User: The target is an ACB domain-containing protein from Dothideomycetes.

Target sequence: MAPSAEFTKAADDSKKLKQKPNNDELLELYALYKIGNGEDISKVSKPGMFDLTGKAKYNAWQKEVEAGTSAADAQKKYVAKVKELQSKYGSN

Starting nanobody binder, numbered sequentially: QVQLVETGGGLVQAGGSLRLSCAASGNSISEYIIGWYRQAPGKQRELVAAITGSDITGYADSVQGRFTISRDNAKNAVYLQMNSLTPEDTAVYFCNARELFEFGGRPPKTYWGQGTQVTVSS

Predicted starting complex, target first:
Amino acid sequence: MAPSAEFTKAADDSKKLKQKPNNDELLELYALYKIGNGEDISKVSKPGMFDLTGKAKYNAWQKEVEAGTSAADAQKKYVAKVKELQSKYGSN
Amino acid sequence: QVQLVETGGGLVQAGGSLRLSCAASGNSISEYIIGWYRQAPGKQRELVAAITGSDITGYADSVQGRFTISRDNAKNAVYLQMNSLTPEDTAVYFCNARELFEFGGRPPKTYWGQGTQVTVSS
């Protein structure tokens, strides 16, 4: 599934926020991005016990997969979330 | 950004316990991975334990089951409870805060405390 134009633009826009979103917001974006790009969590190794950044990312991604979010839905949710963050934090 | 101050170090007999505190000022500790590192003389600084804002923890094999990391967001502090201490635990212990994510093409920032000495006598 190729990414939509809106999804691709939102990914670029998420890097241009005037303030860094908090960890929960960034983890949500991460999970939606992985699914929206069609990445398959079953094909990645679980992060090591000491890789806490990797564990946080993997857990967020797994939660969204278990919620049944499709790649198409993830792209739409990603776009909506970036627009929400733009309103909250401002953008360049 | 965040400033970190470690307290609670000291001299203790083997088999004893100590509780280290890492008090943070500035940003909330919940936005960082907070880690305890230690460095013995002539050795590399090594990660001992770490905790995220969502209470995901990790421990070095050498301290698993003896050390417990915890956090208190209201006090903006992280603690290391060290039990069953041995002379091999003797080191300067440092608190570290590391951003979970890079943002805007910038690498995750890290911050260090000044360290607190722990000495375990036989």

Expert: All structures and outcomes here come from predictions of the interface, not from measurements.

User: If the binder's alanine 50 to proline and glutamate 99 to tryptophan substitutions are made, does binding suffer?

Expert: No, it is predicted to hold steady, so the starting design remains the reference. In CDR2, Pro50 settles against target Phe50 and Leu52, where alanine only brushes Leu52. In CDR3, Trp99 trades a salt bridge with target Lys20 for packing against it.

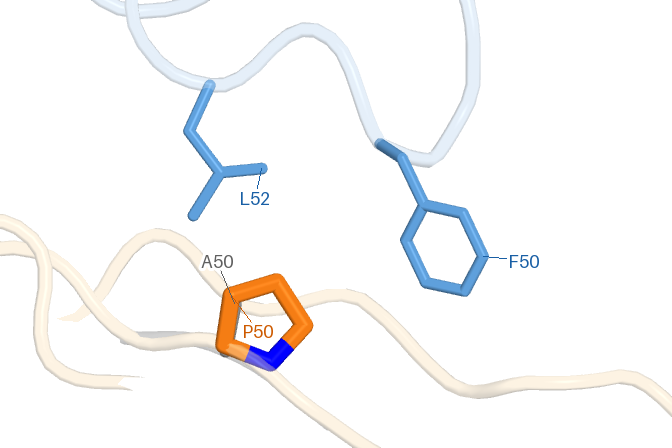
Alanine 50 to proline beside target Phe50 and Leu52, with the old side chain gray, the new one orange and target residues blue. Only one of the repeated predictions is pictured each time, with dashes for its possible hydrogen bonds; the text counts only contacts that most of the models share.

User: Give a verdict on isoleucine 56 to arginine with phenylalanine 101 to leucine: tighter, looser or the same?

Expert: The same, by prediction, so neither is kept. Arg56 in CDR2 gives up isoleucine's packing on target Lys55 and Ala56. Leu101 in CDR3 retains the backbone hydrogen bond to target Lys20 and the contacts with Leu26, Leu27 and Lys57, suggesting that this hydrophobic site can do without a ring.

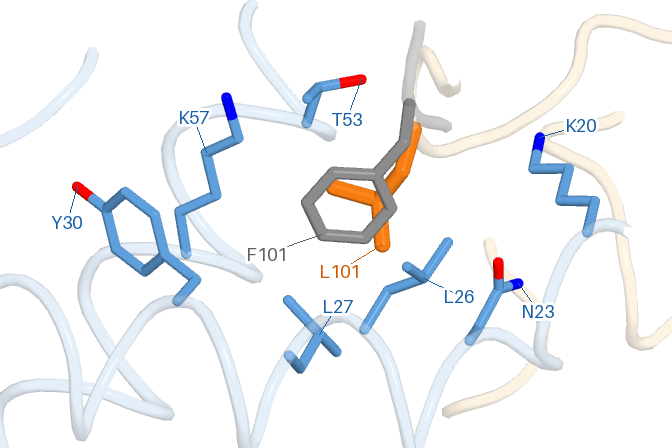
Phenylalanine 101 to leucine near target Lys20, Leu26, Leu27 and Lys57.

User: True or false: isoleucine 51 to leucine, glycine 58 to tyrosine and phenylalanine 103 to glutamate together strengthen binding.

Expert: False; predicted binding weakens, and the reference stands. Glu103 in CDR3 gains a salt bridge to target Lys20 but loses the ring's packing on Leu17, Gln19 and Pro21. The two CDR2 positions make little contact before or after. The pose also shifts, breaking binder Glu31's hydrogen bonds to target Asn23.

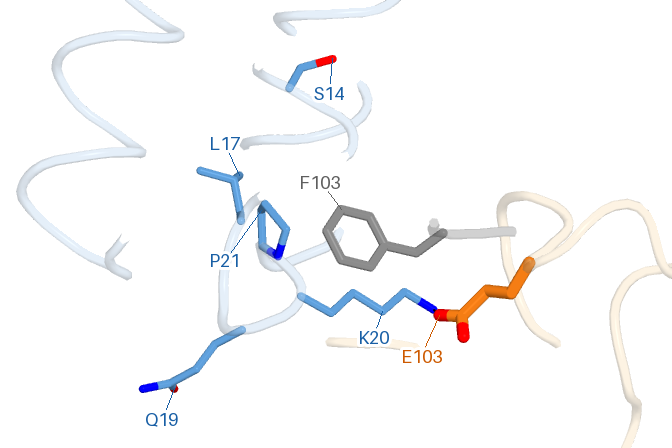
Phenylalanine 103 to glutamate near target Leu17, Gln19, Lys20 and Pro21.

User: My colleague thinks glycine 58 to tryptophan, phenylalanine 101 to isoleucine and glycine 104 to tyrosine give poorer binding than the reference. Is that true?

Expert: Yes, far poorer in the prediction, so all are dropped. No reliable complex emerges to explain it. Binder Gly58 lies near target Met49, Phe50 and Leu52, where tryptophan may lack room, but the CDR3 substitutions could also be responsible.

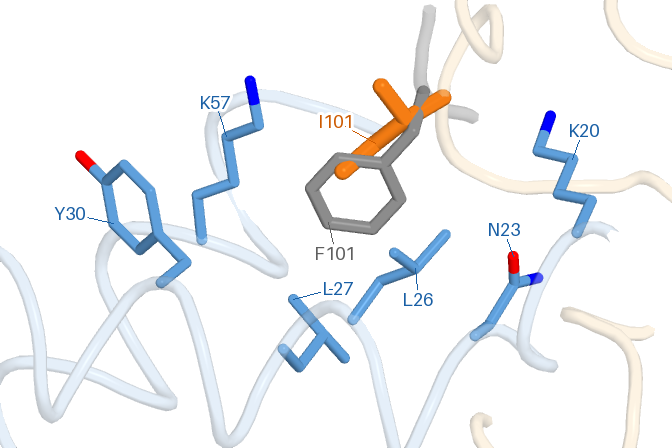
Phenylalanine 101 to isoleucine near target Leu26, Leu27 and Lys57.

User: Does threonine 57 to methionine with glutamate 99 to tryptophan help or hurt?

Expert: Neither, as modelled, and the reference stays. Met57 in CDR2, like threonine, only grazes target Leu52 and Lys55. Trp99 again replaces the salt bridge to target Lys20 with packing, so that charge pair looks dispensable.

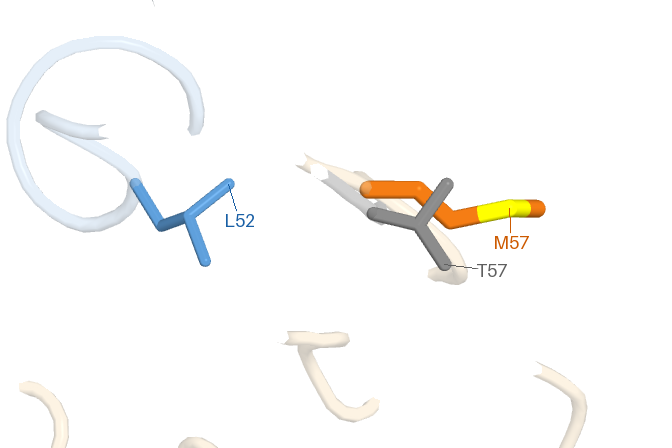
Threonine 57 to methionine beside target Leu52.

User: What's the binding verdict on glutamate 31 to glutamine with phenylalanine 103 to leucine?

Expert: Unfavorable: weaker predicted binding and an uncertain pose, so neither is kept. In the reference, CDR1's Glu31 packs on target Asn22 and hydrogen-bonds with Asn23. Leucine may cover less of the target's Leu17 to Pro21 loop than phenylalanine does, but the two effects cannot be separated.

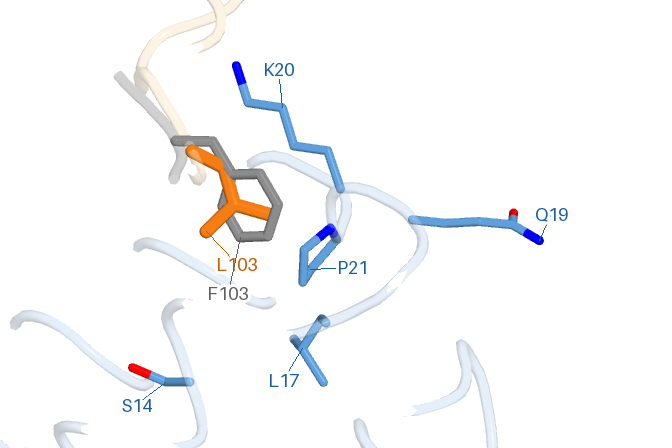
Phenylalanine 103 to leucine near target Leu17, Gln19, Lys20 and Pro21.

User: With threonine 52 to asparagine, isoleucine 56 to phenylalanine and phenylalanine 101 to proline, does binding suffer?

Expert: Yes, it is predicted to suffer badly, with no dependable pose, and the set is discarded. Proline lacks a backbone NH and could disrupt the binder's hydrogen bond to target Lys20. The CDR2 substitutions also replace side chains resting on target Leu52, Lys55 and Ala56.

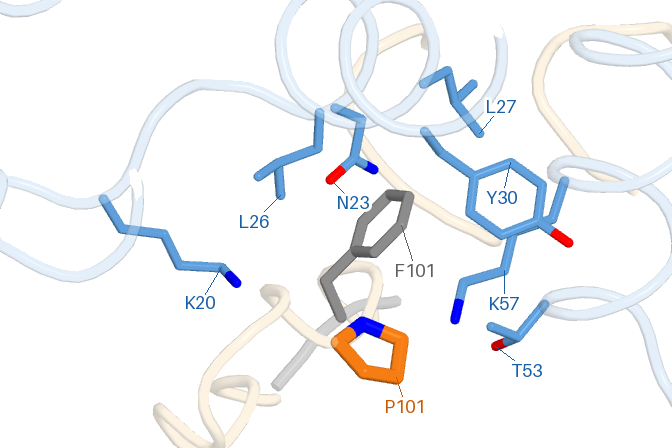
Phenylalanine 101 to proline near target Lys20, Leu26 and Leu27.

User: Tighter, looser or the same for isoleucine 56 to threonine with threonine 57 to serine?

Expert: Looser, by prediction, so the reference holds. Thr56 still packs on target Lys55 and adds a hydrogen bond to Asn59, but leaves Ala56. Ser57 only skims target Lys55. The new polar contact perhaps fails to repay the lost nonpolar surface.

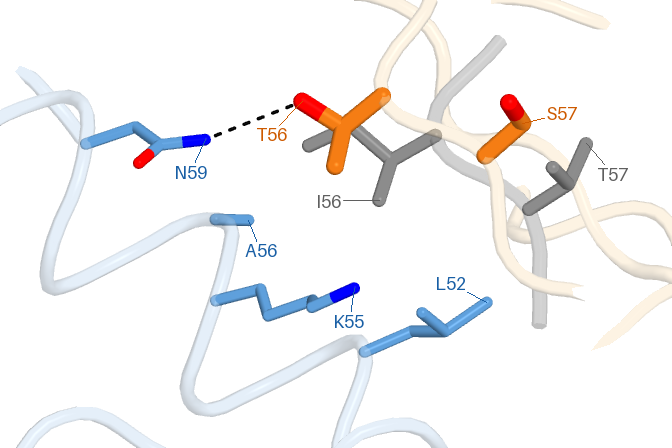
Isoleucine 56 to threonine and threonine 57 to serine near target Leu52, Lys55, Ala56 and Asn59.

User: True or false: serine 30 to asparagine with glutamate 31 to tryptophan strengthens binding.

Expert: False; predicted binding is much weaker, and both are dropped. These CDR1 positions lie by target Asn23. Tryptophan cannot accept hydrogen bonds through its side chain as glutamate does, but without a trustworthy pose the cause stays open.

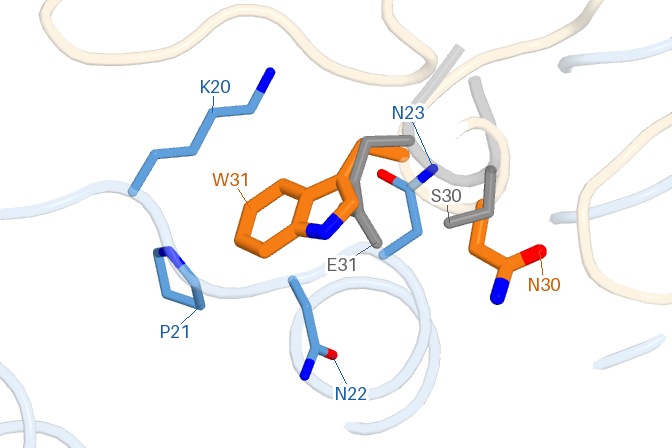
Glutamate 31 to tryptophan and serine 30 to asparagine near target Asn22 and Asn23.

User: My colleague expects poorer binding from glutamate 31 to tyrosine, tyrosine 59 to isoleucine and glycine 104 to asparagine. Do you agree?

Expert: No, predicted binding is comparable, and the reference is unchanged. Tyr31 keeps the packing on target Asn22 and its own backbone bond to Asn23, but loses the bond to Asn23's backbone. Ile59 in CDR2 stays peripheral. Unlike glycine, Asn104 reaches target Lys15 and hydrogen-bonds to Leu17's backbone, possibly compensating.

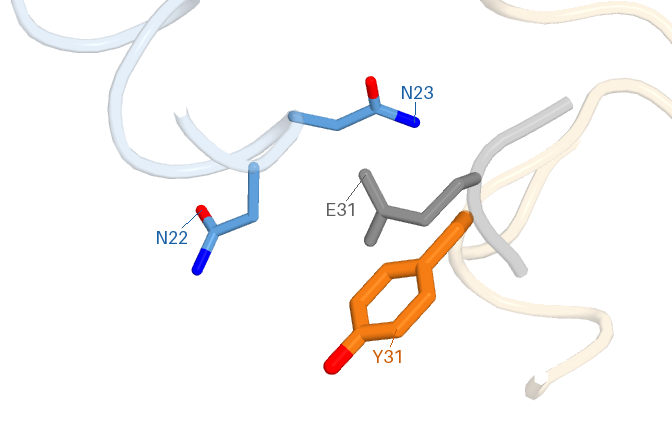
Glutamate 31 to tyrosine beside target Asn22 and Asn23.

User: Does glutamate 31 to arginine with glycine 58 to methionine help or hurt?

Expert: It hurts greatly in the prediction, so neither is kept. No credible pose remains. Arginine reverses the charge beside target Asn22 and Asn23, while methionine adds bulk near target Phe50; either might be at fault.

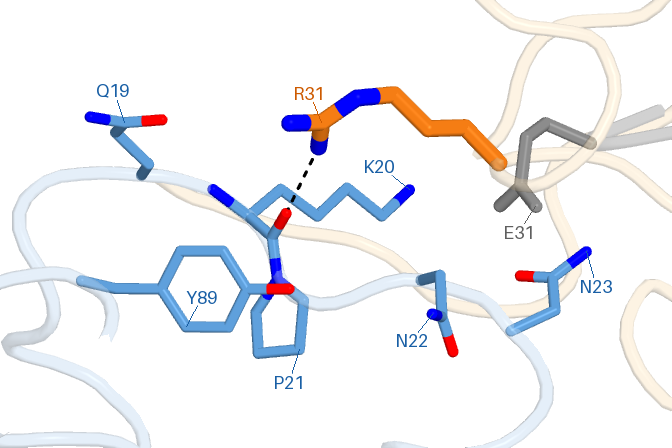
Glutamate 31 to arginine near target Lys20, Asn22 and Asn23.

User: What's the verdict on glutamate 31 to leucine, tyrosine 59 to serine and leucine 100 to tyrosine?

Expert: Unfavorable: far weaker predicted binding, no settled pose, and nothing carried forward. Leu100 in CDR3 nestles among target Asn23, Leu27, Thr53 and Ala56, where a rigid ring may fit poorly. Leu31 also removes a hydrogen-bonding side chain.

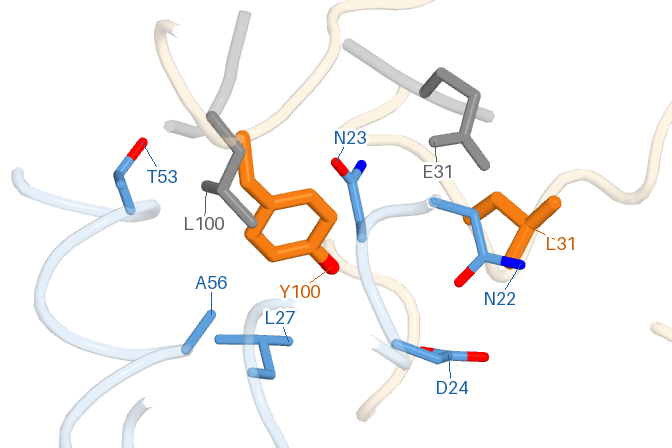
Leucine 100 to tyrosine and glutamate 31 to leucine near target Asn22, Asn23, Leu27 and Ala56.

User: If isoleucine 51 to tyrosine accompanies leucine 100 to tyrosine, does binding suffer?

Expert: Yes, severely, as computed, and the reference stays. The pose is again unresolved. Binder Ile51 hardly meets the target, so suspicion falls on Tyr100, though Tyr51 could disturb the nanobody's own fold.

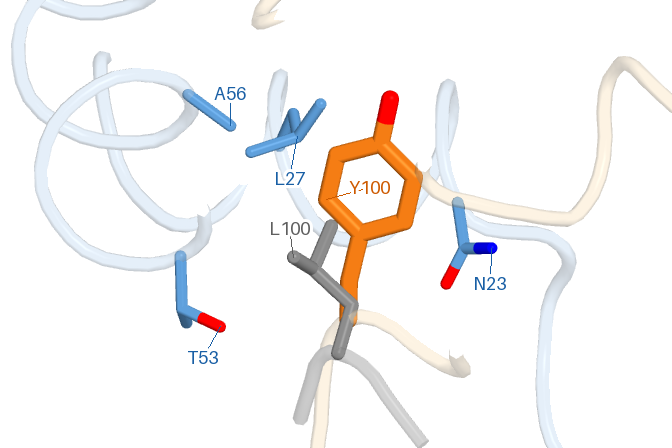
Leucine 100 to tyrosine near target Asn23, Leu27, Thr53 and Ala56.

User: Tighter, looser or the same for glutamate 102 to serine with glycine 104 to arginine?

Expert: Tighter, by prediction, and this becomes the reference. Neither original CDR3 residue has a stable target contact. Now Arg104 hydrogen-bonds to target Leu17's backbone and Ser102 brushes Lys20. Binder Ile56 and Thr57 also gain contacts with target Asn59 and Lys55, respectively. Arginine's long reach and donor groups may suit this loop, though serine could share the credit.

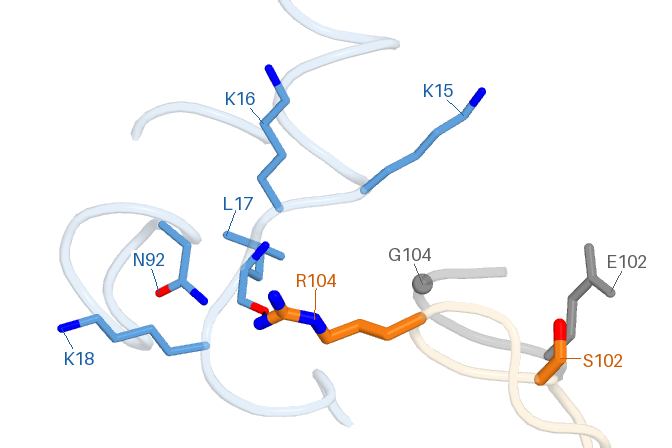
Glycine 104 to arginine and glutamate 102 to serine near target Lys15, Lys16, Leu17 and Lys18.

User: True or false: tyrosine 32 to asparagine with leucine 100 to tyrosine strengthens binding.

Expert: False; predicted binding drops sharply, so both are discarded. Position 32 in CDR1 only grazes target Asn23 either way. Tyr100 keeps target Asn23 and Ala56 but loses Leu27, and the new contacts of binder Ile56 and Thr57 vanish. Tyr100 has now accompanied large losses with different partners, suggesting a poor fit.

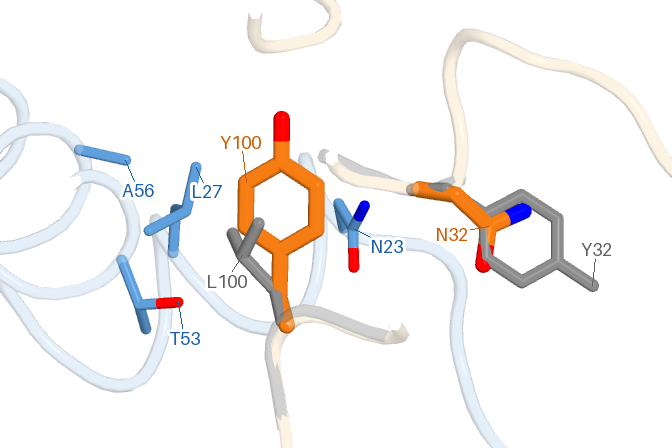
Leucine 100 to tyrosine and tyrosine 32 to asparagine near target Asn23, Leu27 and Ala56.

User: My colleague thinks serine 30 to isoleucine, leucine 100 to methionine and threonine 110 to serine bind more poorly than the reference. Is that so?

Expert: No, predicted binding is stronger, and all three join the reference. Met100 keeps the contacts with target Asn23, Leu27 and Ala56 and regains Thr53, perhaps because its flexible chain adapts to the site. Binder Arg104 adds a bond to target Lys16's backbone. Ile30 scarcely reaches the target and Ser110 in CDR3 stays clear, but methionine's share is not isolated.

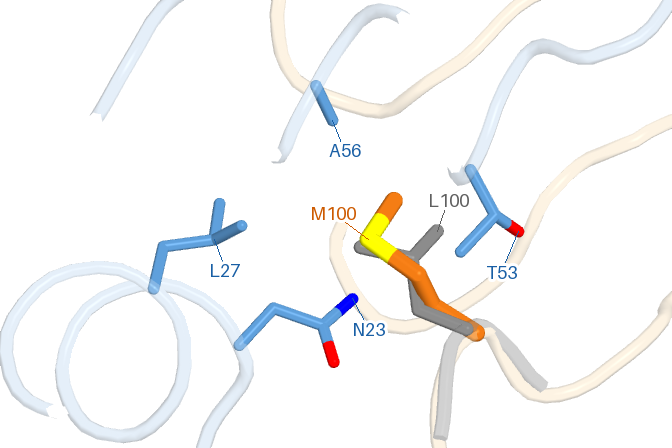
Leucine 100 to methionine near target Asn23, Leu27, Thr53 and Ala56.

User: Does isoleucine 34 to valine with aspartate 55 to glycine help or hurt?

Expert: It helps predicted binding, and both enter the reference. Neither position, in CDR1 and CDR2 respectively, holds a target contact before or after. However, binder Glu31 gains another hydrogen bond to target Asn23, and binder Thr57 recovers its backbone bond to target Lys55. The smaller residues may let the loops settle differently.

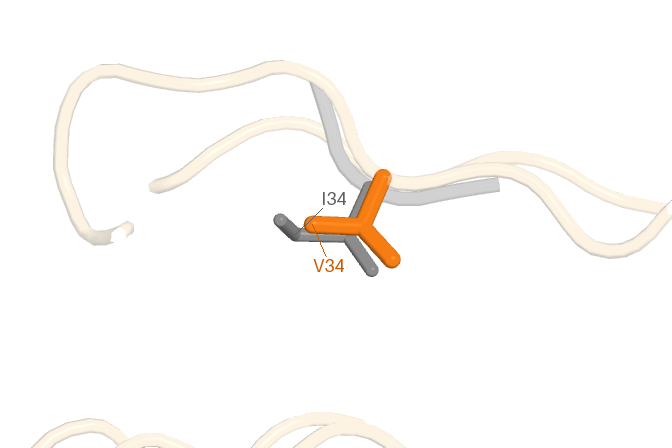
Isoleucine 34 to valine, with no target residue close enough to draw.

User: What's the verdict on glutamate 31 to leucine, glycine 58 to threonine and phenylalanine 103 to tyrosine?

Expert: Unfavorable: much weaker predicted binding, so the reference stands. Thr58 gains a hydrogen bond to target Met49's backbone, and Tyr103 to those of Ser14 and Leu17. But Tyr103 leaves target Lys18 and Gln19, Leu31 retains only its backbone bond among the links to Asn23, and binder Thr57 and Ala60 lose target Lys55 and Phe50. The gains apparently cannot offset this.

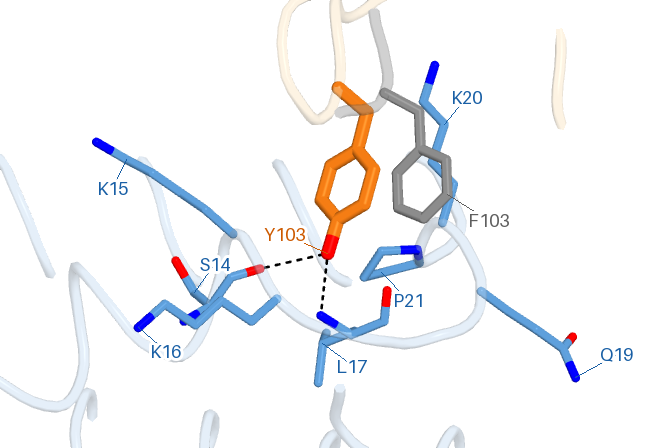
Phenylalanine 103 to tyrosine near target Ser14, Leu17, Lys20 and Pro21.

User: With threonine 52 to proline and isoleucine 56 to valine, does binding suffer?

Expert: Yes, heavily in the prediction, and neither is kept. Pro52 loses threonine's packing on target Leu52, and the shorter Val56 slips off Ala56 and only skims Lys55. Binder Thr57's backbone bond goes too, suggesting that CDR2 no longer sits snugly on this helix.

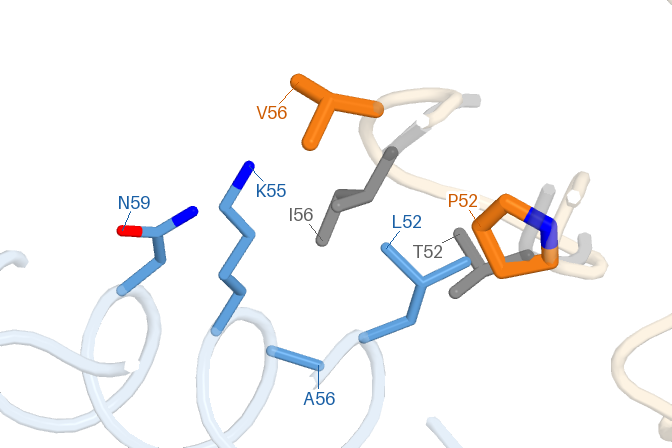
Isoleucine 56 to valine and threonine 52 to proline near target Leu52, Lys55 and Ala56.

User: Which design is best overall, and what does this target want?

Expert: The best is the last reference, carrying Ile30, Val34, Gly55, Met100, Ser102, Arg104 and Ser110. It has a confidently modelled interface and is predicted to bind far better than the start.

Final sequence: QVQLVETGGGLVQAGGSLRLSCAASGNSIIEYIVGWYRQAPGKQRELVAAITGSGITGYADSVQGRFTISRDNAKNAVYLQMNSLTPEDTAVYFCNAREMFSFRGRPPKSYWGQGTQVTVSS

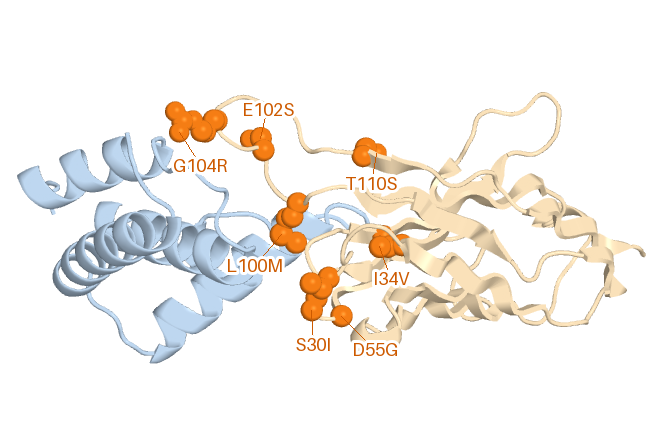
The final complex, with the target pale blue, the binder pale orange and side chains differing from the start as orange spheres.

Every round combines substitutions, so single-position preferences are inferences. In CDR3, the predictions favor a flexible hydrophobic residue such as methionine at 100, against target Asn23, Thr53 and Ala56, and phenylalanine or leucine at 101, against target Leu26, Leu27 and Lys57. They favor phenylalanine at 103 along target Lys18 to Lys20, and a long hydrogen-bond donor such as arginine at 104, reaching target Leu17's backbone. Binder Glu99's salt bridge appears optional.

In CDR1, they favor Glu31 hydrogen-bonding with target Asn23, although tyrosine is tolerated in one combination. In CDR2, they favor Thr52 on target Leu52, Ile56 on target Lys55 and Ala56, and Thr57's backbone bond to target Lys55, while framework Leu47 and Ala60 cover target Phe50.

They weigh against tyrosine at binder position 100, proline at 52 or 101, shorter side chains at 56, and replacing Gly58 or Phe103.